Student: The target is an ABM domain-containing protein from Actinomycetes, or possibly one domain of it. Its site is a surface where helices, strands and a connecting loop meet, and the binder is a nanobody.

The target sequence is: MSEVIVVATISPKPGEEQAVRDAVLKAIPQVHDEPGCGKYALHEATGDSTDLVMIERWESTEALATHGSAPALTELGKAIGGLLAGPLDVRTFTAVPAGQDDKGAI

The starting nanobody is: ELQLVESGGGLVQAGGSLTVSCAASGFTISGRIMHWSRQAPGKERELVATIFSPRLLYYADTVKGRFTISRDNAKNTLYLQMNSLKPEDTAMYYCARNFYFVEDFSYWGQGTQVTVSG

Modelled complex:
């Protein structure tokens, strides 16, 4: 069973940045309780962009697919779906472990 | 203009096989997360299968081992091959792109009806 890494970019409409950020933060504790959630960590852009990035690790494709229809993400989608400038950009990866165990994989 | 058009549904006897198709236009399915969902009358929509990449797939337990999701990038078309069909597989089948259920940016087709008799 391969762990899956997800990088999801969330782009708020101008003026909706705080509302989107707050809604995402509210969802995080619930997502952390979901089966197979290894990591679900929110990041902000350091430049002029207001994009948010969620970096995630899921134990399996089953865990990720279950997450996609789970209450936390469903409620988040209802709260922010109208506040985004465009579609979420979701990319999936599998690790290529290398070097030190704690540095060469998330 | 983004469109997803499902086809290939129909009536089939239990134990039979059927392939449904989803033709995409306005975007390229290569490199994107694509899904099949289904909804039976009076029931909630159920995620059936997801293709995250050609080697990274998900199937619901109710269809695992019987259904196969695939895509043909040259035809820009997503497929669901359904084998060993059961009456419980009777549903409207939808393909979708992108994130689970973010309403403004989820795109679904009109669906194709699969009816399994017997």
């Amino acid at each position: 069973m391969s762990e899956v890494i997800v990088v999801a970019t969330i782009s708020p409409k101008p003026g909706e940045e705080q509302a989107v950020r707050d809604a995402v933060l509210k969802a995080i504790p619930q997502v952390h309780d979901e089966p197979g959630c290894g990591k679900y960590a929110l990041h902000e852009a350091t430049g002029d962009s207001t994009d948010l990035v969620m970096i995630e690790r899921w134990e399996s494709t089953e865990a990720l697919a279950t997450h996609g229809s789970a209450p936390a993400l469903t409620e988040l989608g209802k709260a922010i779906g109208g506040l985004l400038a465009g579609p979420l950009d979701v990319r999936t990866f599998t690790a290529v472990p290398a070097g030190q165990d704690d540095k060469g994989a998330i | 203009e983004l469109q997803l058009v499902e086809s290939g549904g129909g009536l089939v006897q239990a134990g039979g096989s059927l392939t449904v198709s989803c033709a995409a236009s306005g975007f390229t399915i290569s490199g994107r997360i694509m899904h099949w969902s289904r909804q039976a009358p009076g029931k909630e929509r159920e995620l059936v299968a997801t293709i995250f990449s050609p080697r990274l797939l998900y199937y619901a337990d109710t269809v695992k081992g019987r259904f196969t999701i695939s895509r043909d990038n040259a035809k820009n078309t997503l497929y669901l091959q359904m084998n060993s069909l059961k009456p419980e597989d009777t549903a409207m089948y939808y393909c979708a792109r992108n994130f689970y259920f973010v309403e403004d940016f989820s795109y679904w087709g009109q669906g194709t009806q699969v009816t399994v008799s017997g």

How does it sit on the site?

Tutor: All structures and outcomes here are computed, not measured, with binding judged by scoring predicted interfaces. Numbering runs sequentially along each chain, without an antibody scheme. In the binder's first recognition loop, CDR1, Ile33 rests on target Val90 and Thr92. CDR2 covers the target helix around Thr61, and framework Lys64 forms a salt bridge with target Glu62. CDR3 touches target Gly68, Ser69, Gly81, Leu84 and Leu88. Each round compares one edit with the parent sequence, the best design so far.

Student: What happens on changing the binder's phenylalanine 105 to methionine, in CDR3?

Tutor: Predicted binding is essentially unchanged. Phe105 lies against target Leu84, whereas methionine finds no lasting partner, suggesting that the ring contributes little in this pose. The parent sequence stays.

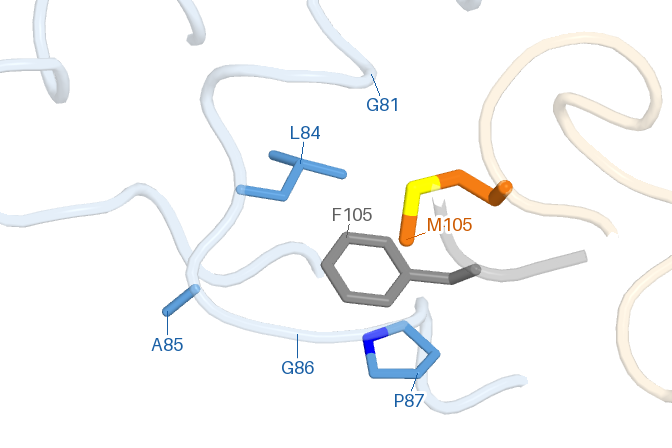
Phenylalanine 105 to methionine, with the old side chain gray, the new one orange, and target Gly81 and Leu84 through Pro87 blue. Only one of the repeated predictions is pictured each time, with dashes for its possible hydrogen bonds; some don't hold up in repeat predictions, and the text doesn't count them.

Student: And phenylalanine 105 to tyrosine?

Tutor: The two are about level by the score. Tyrosine exchanges target Leu84 for Gly86 and Pro87 in the same loop, with no evident benefit, so phenylalanine remains.

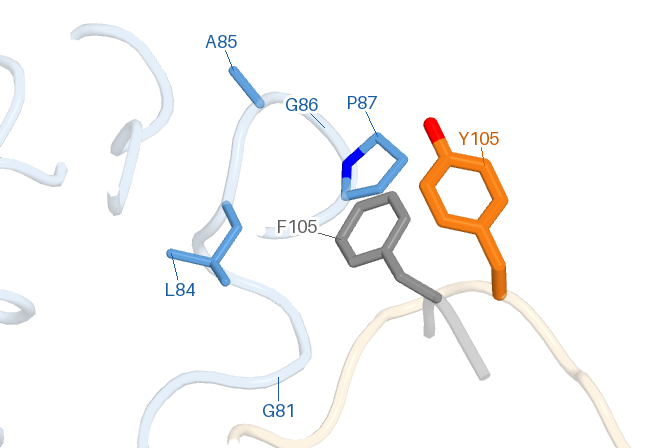
Phenylalanine 105 to tyrosine, beside target Leu84, Gly86 and Pro87.

Student: What about phenylalanine 52 to tryptophan, in CDR2?

Tutor: Predicted affinity decreases sharply, and the edit is dropped. Phe52 sits against Thr61 and Leu64 on a target helix, but with tryptophan the binder cannot be placed reliably. The double ring may be too bulky for that space.

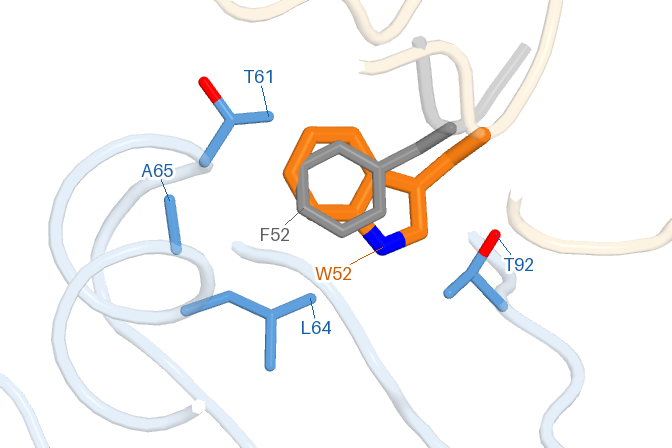
Phenylalanine 52 to tryptophan, with target Thr61, Leu64, Ala65 and Thr92.

Student: How does valine 102 to isoleucine fare, in CDR3?

Tutor: Predicted affinity holds about steady, so valine stays. Val102 only grazes target Gly77, Gly81 and Leu88, and isoleucine, one carbon larger, makes no consistent contact. The salt bridge from binder Lys64 disappears without apparent cost.

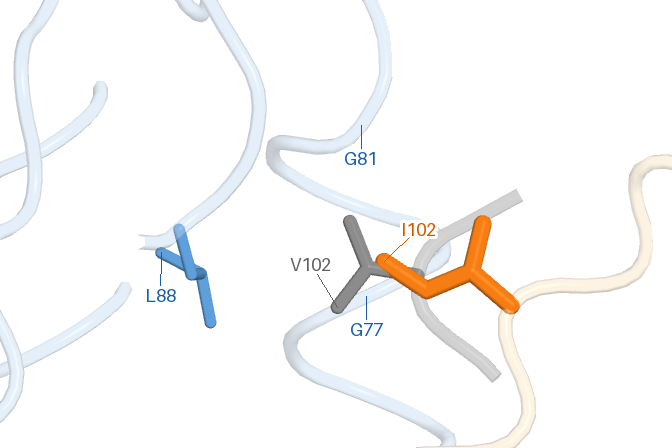
Valine 102 to isoleucine, near target Gly77, Gly81 and Leu88.

Student: In the same loop, what comes of phenylalanine 99 to tryptophan?

Tutor: The modelled interface is no better or worse overall. Phe99 touches target Leu88, while tryptophan lies against target Leu64, Ala65 and Gly68, and the binder's Lys64 salt bridge is again lost. The changes may offset each other, and the parent sequence stands.

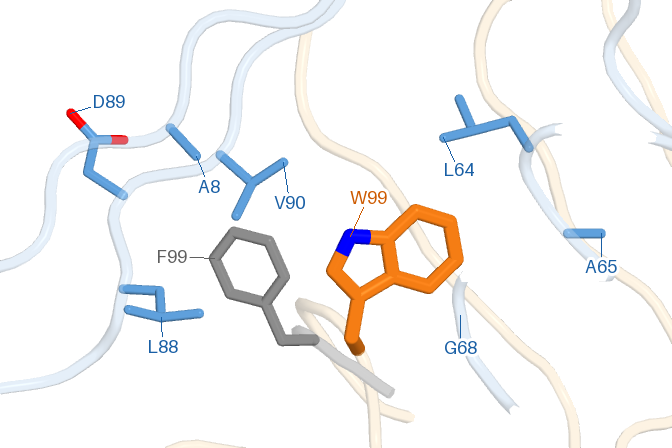
Phenylalanine 99 to tryptophan, with target Leu64, Ala65, Gly68 and Leu88.

Student: What does isoleucine 33 to histidine do in CDR1?

Tutor: Predicted binding is greatly reduced. Ile33 covers Val90 and Thr92 on a target strand, and the histidine variant has no trustworthy pose. A polar ring probably suits that patch less than a branched hydrocarbon does. Isoleucine is retained.

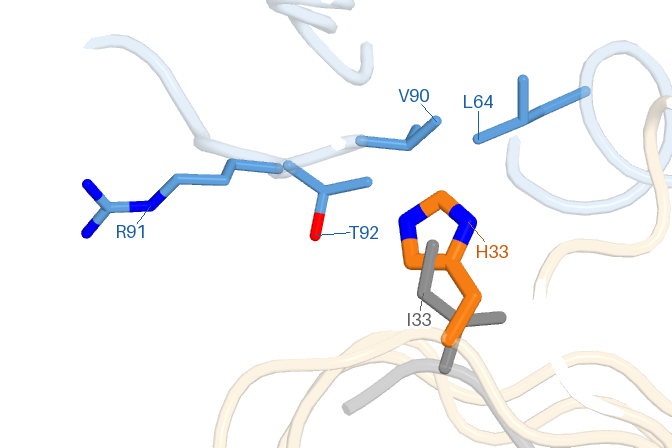
Isoleucine 33 to histidine, with target Leu64, Val90, Arg91 and Thr92.

Student: And phenylalanine 101 to leucine, in CDR3?

Tutor: Predicted affinity increases greatly, and this becomes the parent sequence. Leu101 keeps the old contact with target Ser69 and adds a hydrogen bond between its backbone and that of target Gly68. The pose shifts too: binder Asn98 now hydrogen-bonds to the backbone of target Leu88 and touches Val90, while binder Phe99 meets target His67.

In exchange, the binder loses the Leu57 backbone bond to target Thr61, the Lys64 salt bridge, and Tyr100's contact with target Gly68. The smaller side chain plausibly lets CDR3 settle more closely, so the benefit may be spread along the loop.

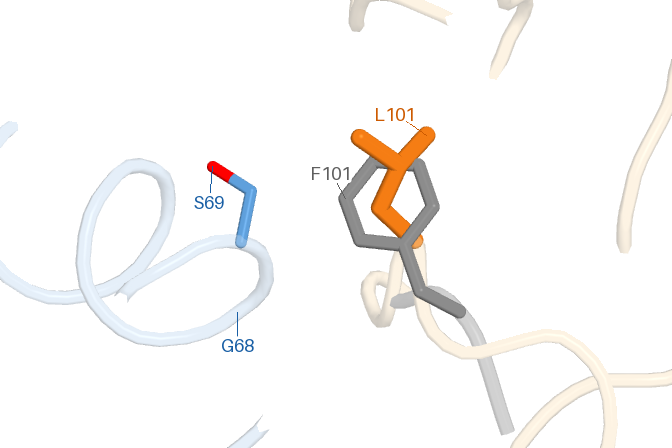
Phenylalanine 101 to leucine, beside target Gly68 and Ser69.

Student: From this parent sequence, what about phenylalanine 105 to aspartate?

Tutor: The modelled interface deteriorates severely. In the shifted pose, Phe105 nestles among target Leu76, Gly77, Ile80, Leu84 and Leu88, with a backbone-to-backbone hydrogen bond to Leu88. Aspartate keeps none of this, and binder Leu101 loses its bond to target Gly68. Burying a charge among such hydrophobic side chains is probably too costly, and Phe105 stays.

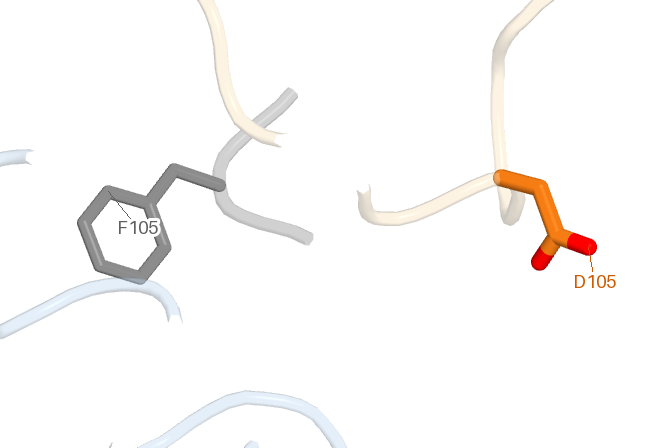
Phenylalanine 105 to aspartate, with the old binder laid onto the new pose and no target residue close enough to draw.

Student: What happens with phenylalanine 52 to tyrosine?

Tutor: Predicted binding is improved, and Tyr52 joins the parent sequence. The ring still meets target Thr61 and Leu64 but trades Ala65 for Thr92. Binder Ile33 also gains target Thr92, while target Thr61 recovers its bond to the binder's Leu57 backbone and touches binder Tyr58. There seems to be room here for an added hydroxyl, though not for tryptophan's second ring.

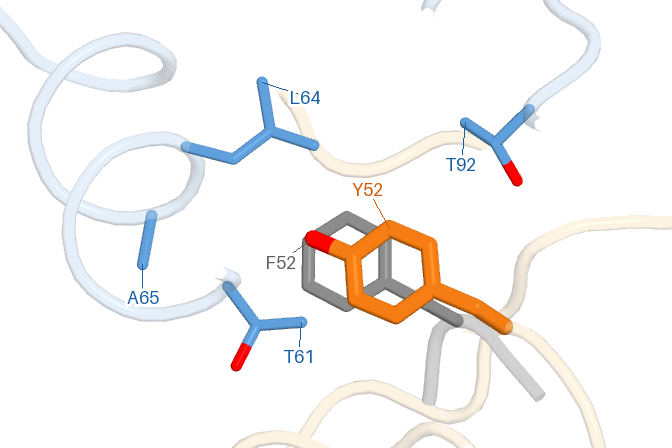
Phenylalanine 52 to tyrosine, with target Thr61, Leu64, Ala65 and Thr92.

Student: How about leucine 101 to alanine?

Tutor: That variant is inferior by the score, so leucine remains. Alanine preserves both the backbone bond to target Gly68 and the contact with Ser69, but binder Phe99 loses target Val6 and Val90. Since leucine outranks both phenylalanine and alanine, an intermediate size may position the loop best.

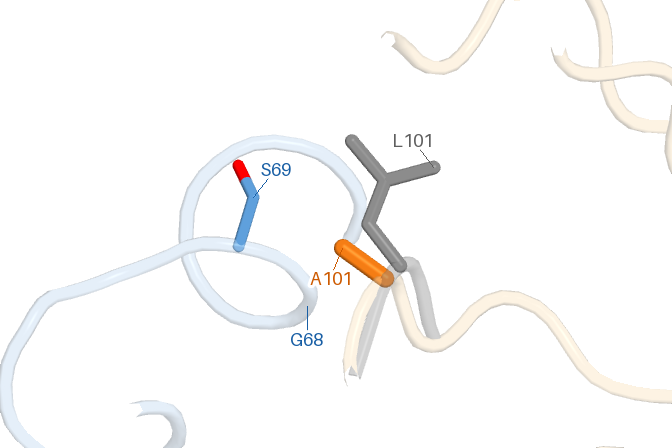
Leucine 101 to alanine, beside target Gly68 and Ser69.

Student: What does aspartate 104 to alanine do, also in CDR3?

Tutor: The modelled interface improves, and Ala104 is carried forward. Both residues rest on target Gly81, but with alanine the neighbouring binder Phe105 also reaches target Leu73. Glycine offers no countercharge, so a small neutral residue may avoid the cost of stripping water from a carboxylate.

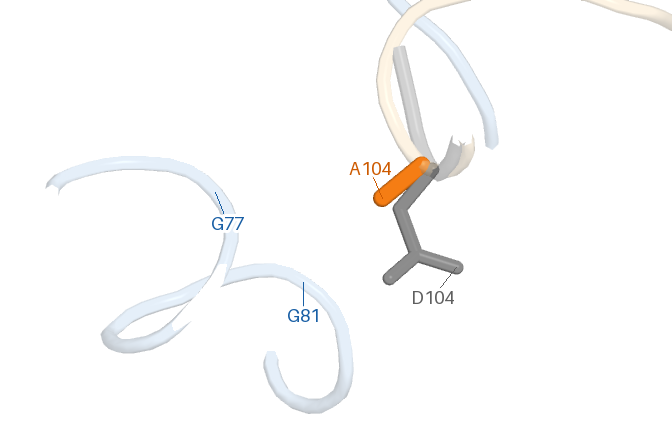
Aspartate 104 to alanine, near target Gly77 and Gly81.

Student: And asparagine 98 to isoleucine, in that loop?

Tutor: Predicted affinity decreases steeply, and the edit is set aside. Asn98 hydrogen-bonds to the backbone of target Leu88 and touches Val90. Isoleucine's side chain cannot form that bond and holds no stable contact, while binder Phe99 loses target Val6, His67 and Gly68. The amide likely anchors this stretch of CDR3.

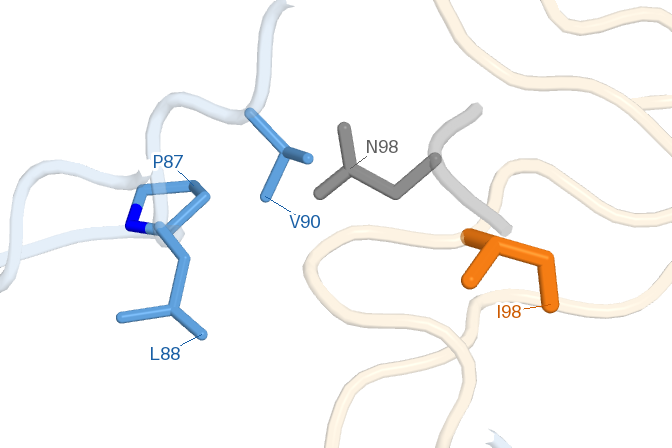
Asparagine 98 to isoleucine, with target Pro87, Leu88 and Val90.

Student: Two positions along, what about tyrosine 100 to glutamine?

Tutor: Predicted binding is about the same, so tyrosine stays. Tyr100 lies against target Leu73, Leu88 and Val90, which glutamine merely brushes, and binder Phe105 loses target Leu73. The contacts do not explain why this costs so little.

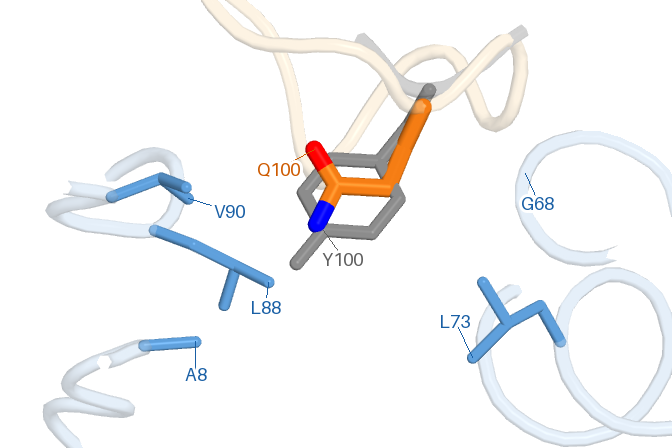
Tyrosine 100 to glutamine, with target Gly68, Leu73, Leu88 and Val90.

Student: How does the round with valine 102 to phenylalanine go?

Tutor: Predicted binding is reduced. Val102 now sits on target Leu73, whereas phenylalanine meets Gly77 and Lys78 farther along that helix, and binder Phe105 loses Leu73 as well. Isoleucine is tolerated in the earlier pose, but a ring may be too large for valine's place. The parent sequence keeps valine.

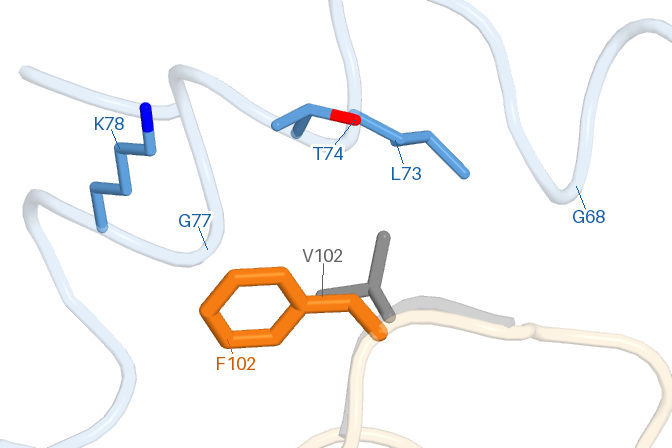
Valine 102 to phenylalanine, with target Leu73, Gly77 and Lys78.

Student: What comes of serine 106 to glycine, toward the end of CDR3?

Tutor: The modelled interface deteriorates, so serine is kept. Either residue only skims target Pro87, but with glycine, binder Phe105 loses target Leu73. That loss also occurs harmlessly with glutamine at position 100, so it is a weak explanation. Glycine's flexibility may instead loosen the loop.

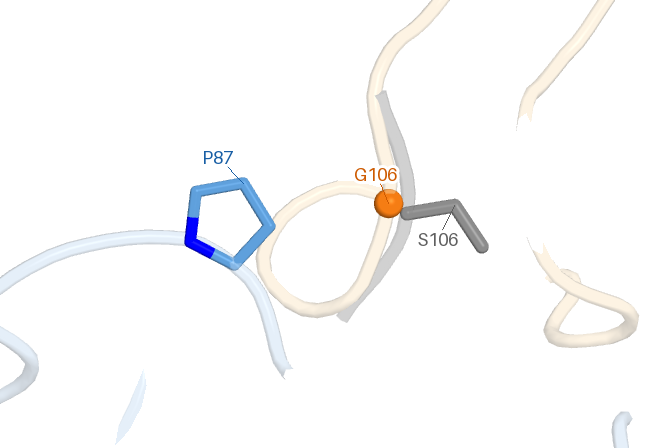
Serine 106 to glycine, near target Pro87.

Student: Back in CDR2, what about tyrosine 58 to threonine?

Tutor: By the score it is far inferior, and it is not adopted. Tyr58 spans target Thr61, Glu62 and Ala65, while the shorter threonine reaches only Thr61. Binder Ile33, Leu47 and Tyr52 also lose target Arg91, Ala65 and Thr92, respectively, suggesting that the ring supports this whole side of the interface.

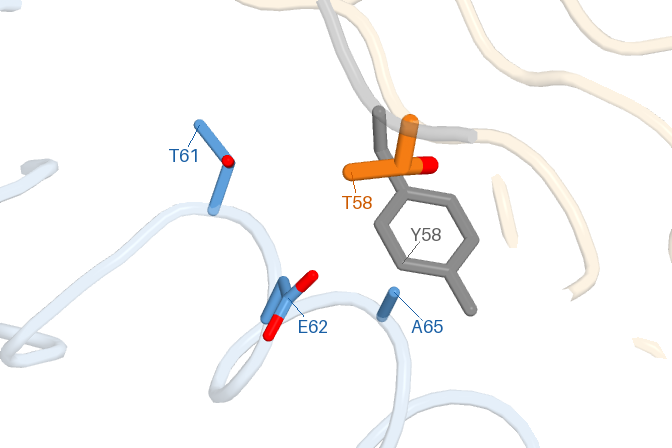
Tyrosine 58 to threonine, with target Thr61, Glu62 and Ala65.

Student: What does phenylalanine 105 to tyrosine do in the present parent sequence?

Tutor: This time predicted affinity decreases, and phenylalanine remains. Tyrosine keeps the backbone bond to target Leu88 and much of the packing, but loses target Leu76 and Ile80. Its hydroxyl probably suits that hydrophobic pocket poorly. An edit that is neutral in one pose can thus matter once the ring is more enclosed.

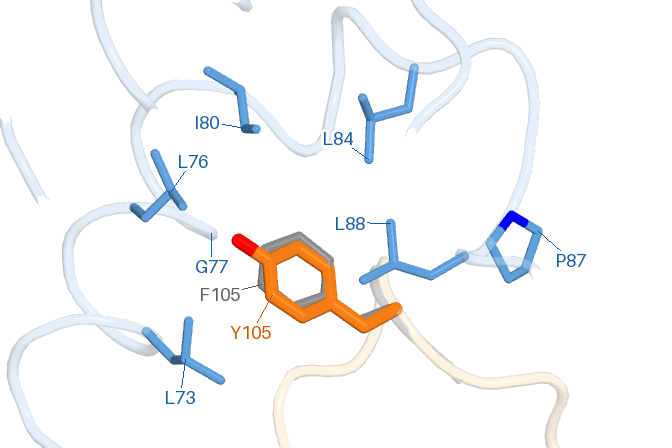
Phenylalanine 105 to tyrosine, among target Leu73, Leu76, Ile80, Leu84 and Leu88.

Student: And tyrosine 58 to arginine?

Tutor: Predicted binding is strongly reduced, so Tyr58 stays. Arginine still touches target Glu62 and Ala65 and adds a salt bridge to Glu62, but it gives up Thr61. Binder Ile33, Leu47 and Tyr52 lose the same contacts as with threonine. A charge pair apparently cannot replace the broad, rigid ring.

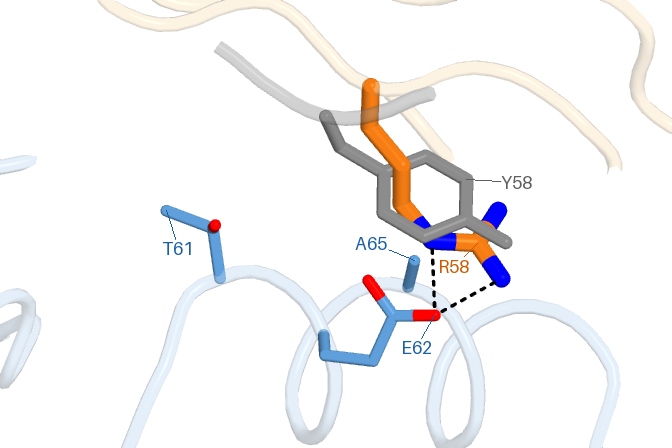
Tyrosine 58 to arginine, with target Thr61, Glu62 and Ala65.

Student: What happens with arginine 97 to aspartate, at the base of CDR3?

Tutor: Predicted affinity hardly moves, and the parent sequence is kept. Arg97 has only a glancing contact with target Asp89, and aspartate has no persistent one. Binder Ile33 loses target Arg91. Binder Arg32 loses its salt bridge to target Asp89 but also escapes the like charge of target Arg91, so the effects may cancel.

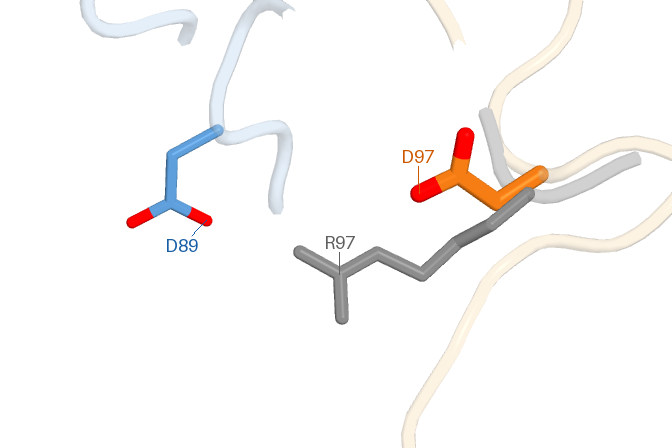
Arginine 97 to aspartate, near target Asp89.

Student: Which design is best overall?

Tutor: It combines phenylalanine 101 to leucine, phenylalanine 52 to tyrosine and aspartate 104 to alanine. It is far superior to the start by the score, and its interface is predicted with confidence.

Its sequence is: ELQLVESGGGLVQAGGSLTVSCAASGFTISGRIMHWSRQAPGKERELVATIYSPRLLYYADTVKGRFTISRDNAKNTLYLQMNSLKPEDTAMYYCARNFYLVEAFSYWGQGTQVTVSG

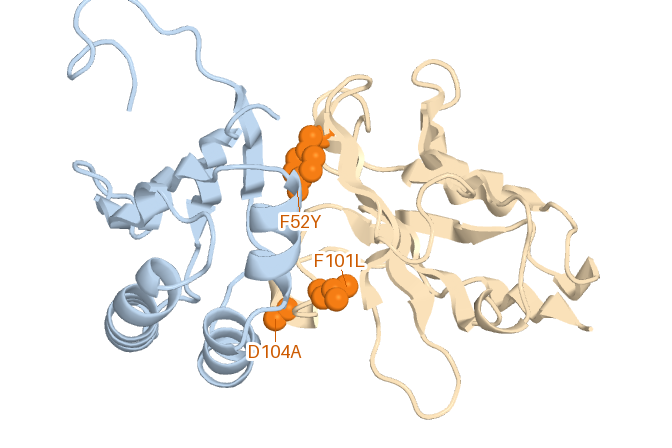
The whole final complex, with the target pale blue, the binder pale orange and the side chains that differ from the start as orange spheres.

Student: So what does this target want from a binder?

Tutor: The predictions favor hydrophobic packing held in place by hydrogen bonds to the target's backbone. In CDR3, that means phenylalanine at 105 for the pocket lined by target Leu73, Leu76, Ile80, Leu84 and Leu88, asparagine at 98 to bond with target Leu88, and a medium-sized leucine at 101 beside target Gly68. Binder Phe99 bridges helix and strands, with compact valine at 102 and neutral alanine at 104 nearby. Outside CDR3, they favor isoleucine at 33 on the strand carrying target Val90, and tyrosines at 52 and 58 along the helix carrying target Thr61.

Binder positions 97 and 100 tolerate the replacements tried. The predictions disfavor a charge at 105, or even a hydroxyl once that ring is enclosed, along with histidine at 33, tryptophan at 52, phenylalanine at 102 and glycine at 106. They also argue against giving up the amide at 98, or trading the ring at 58 for a short side chain or a salt bridge.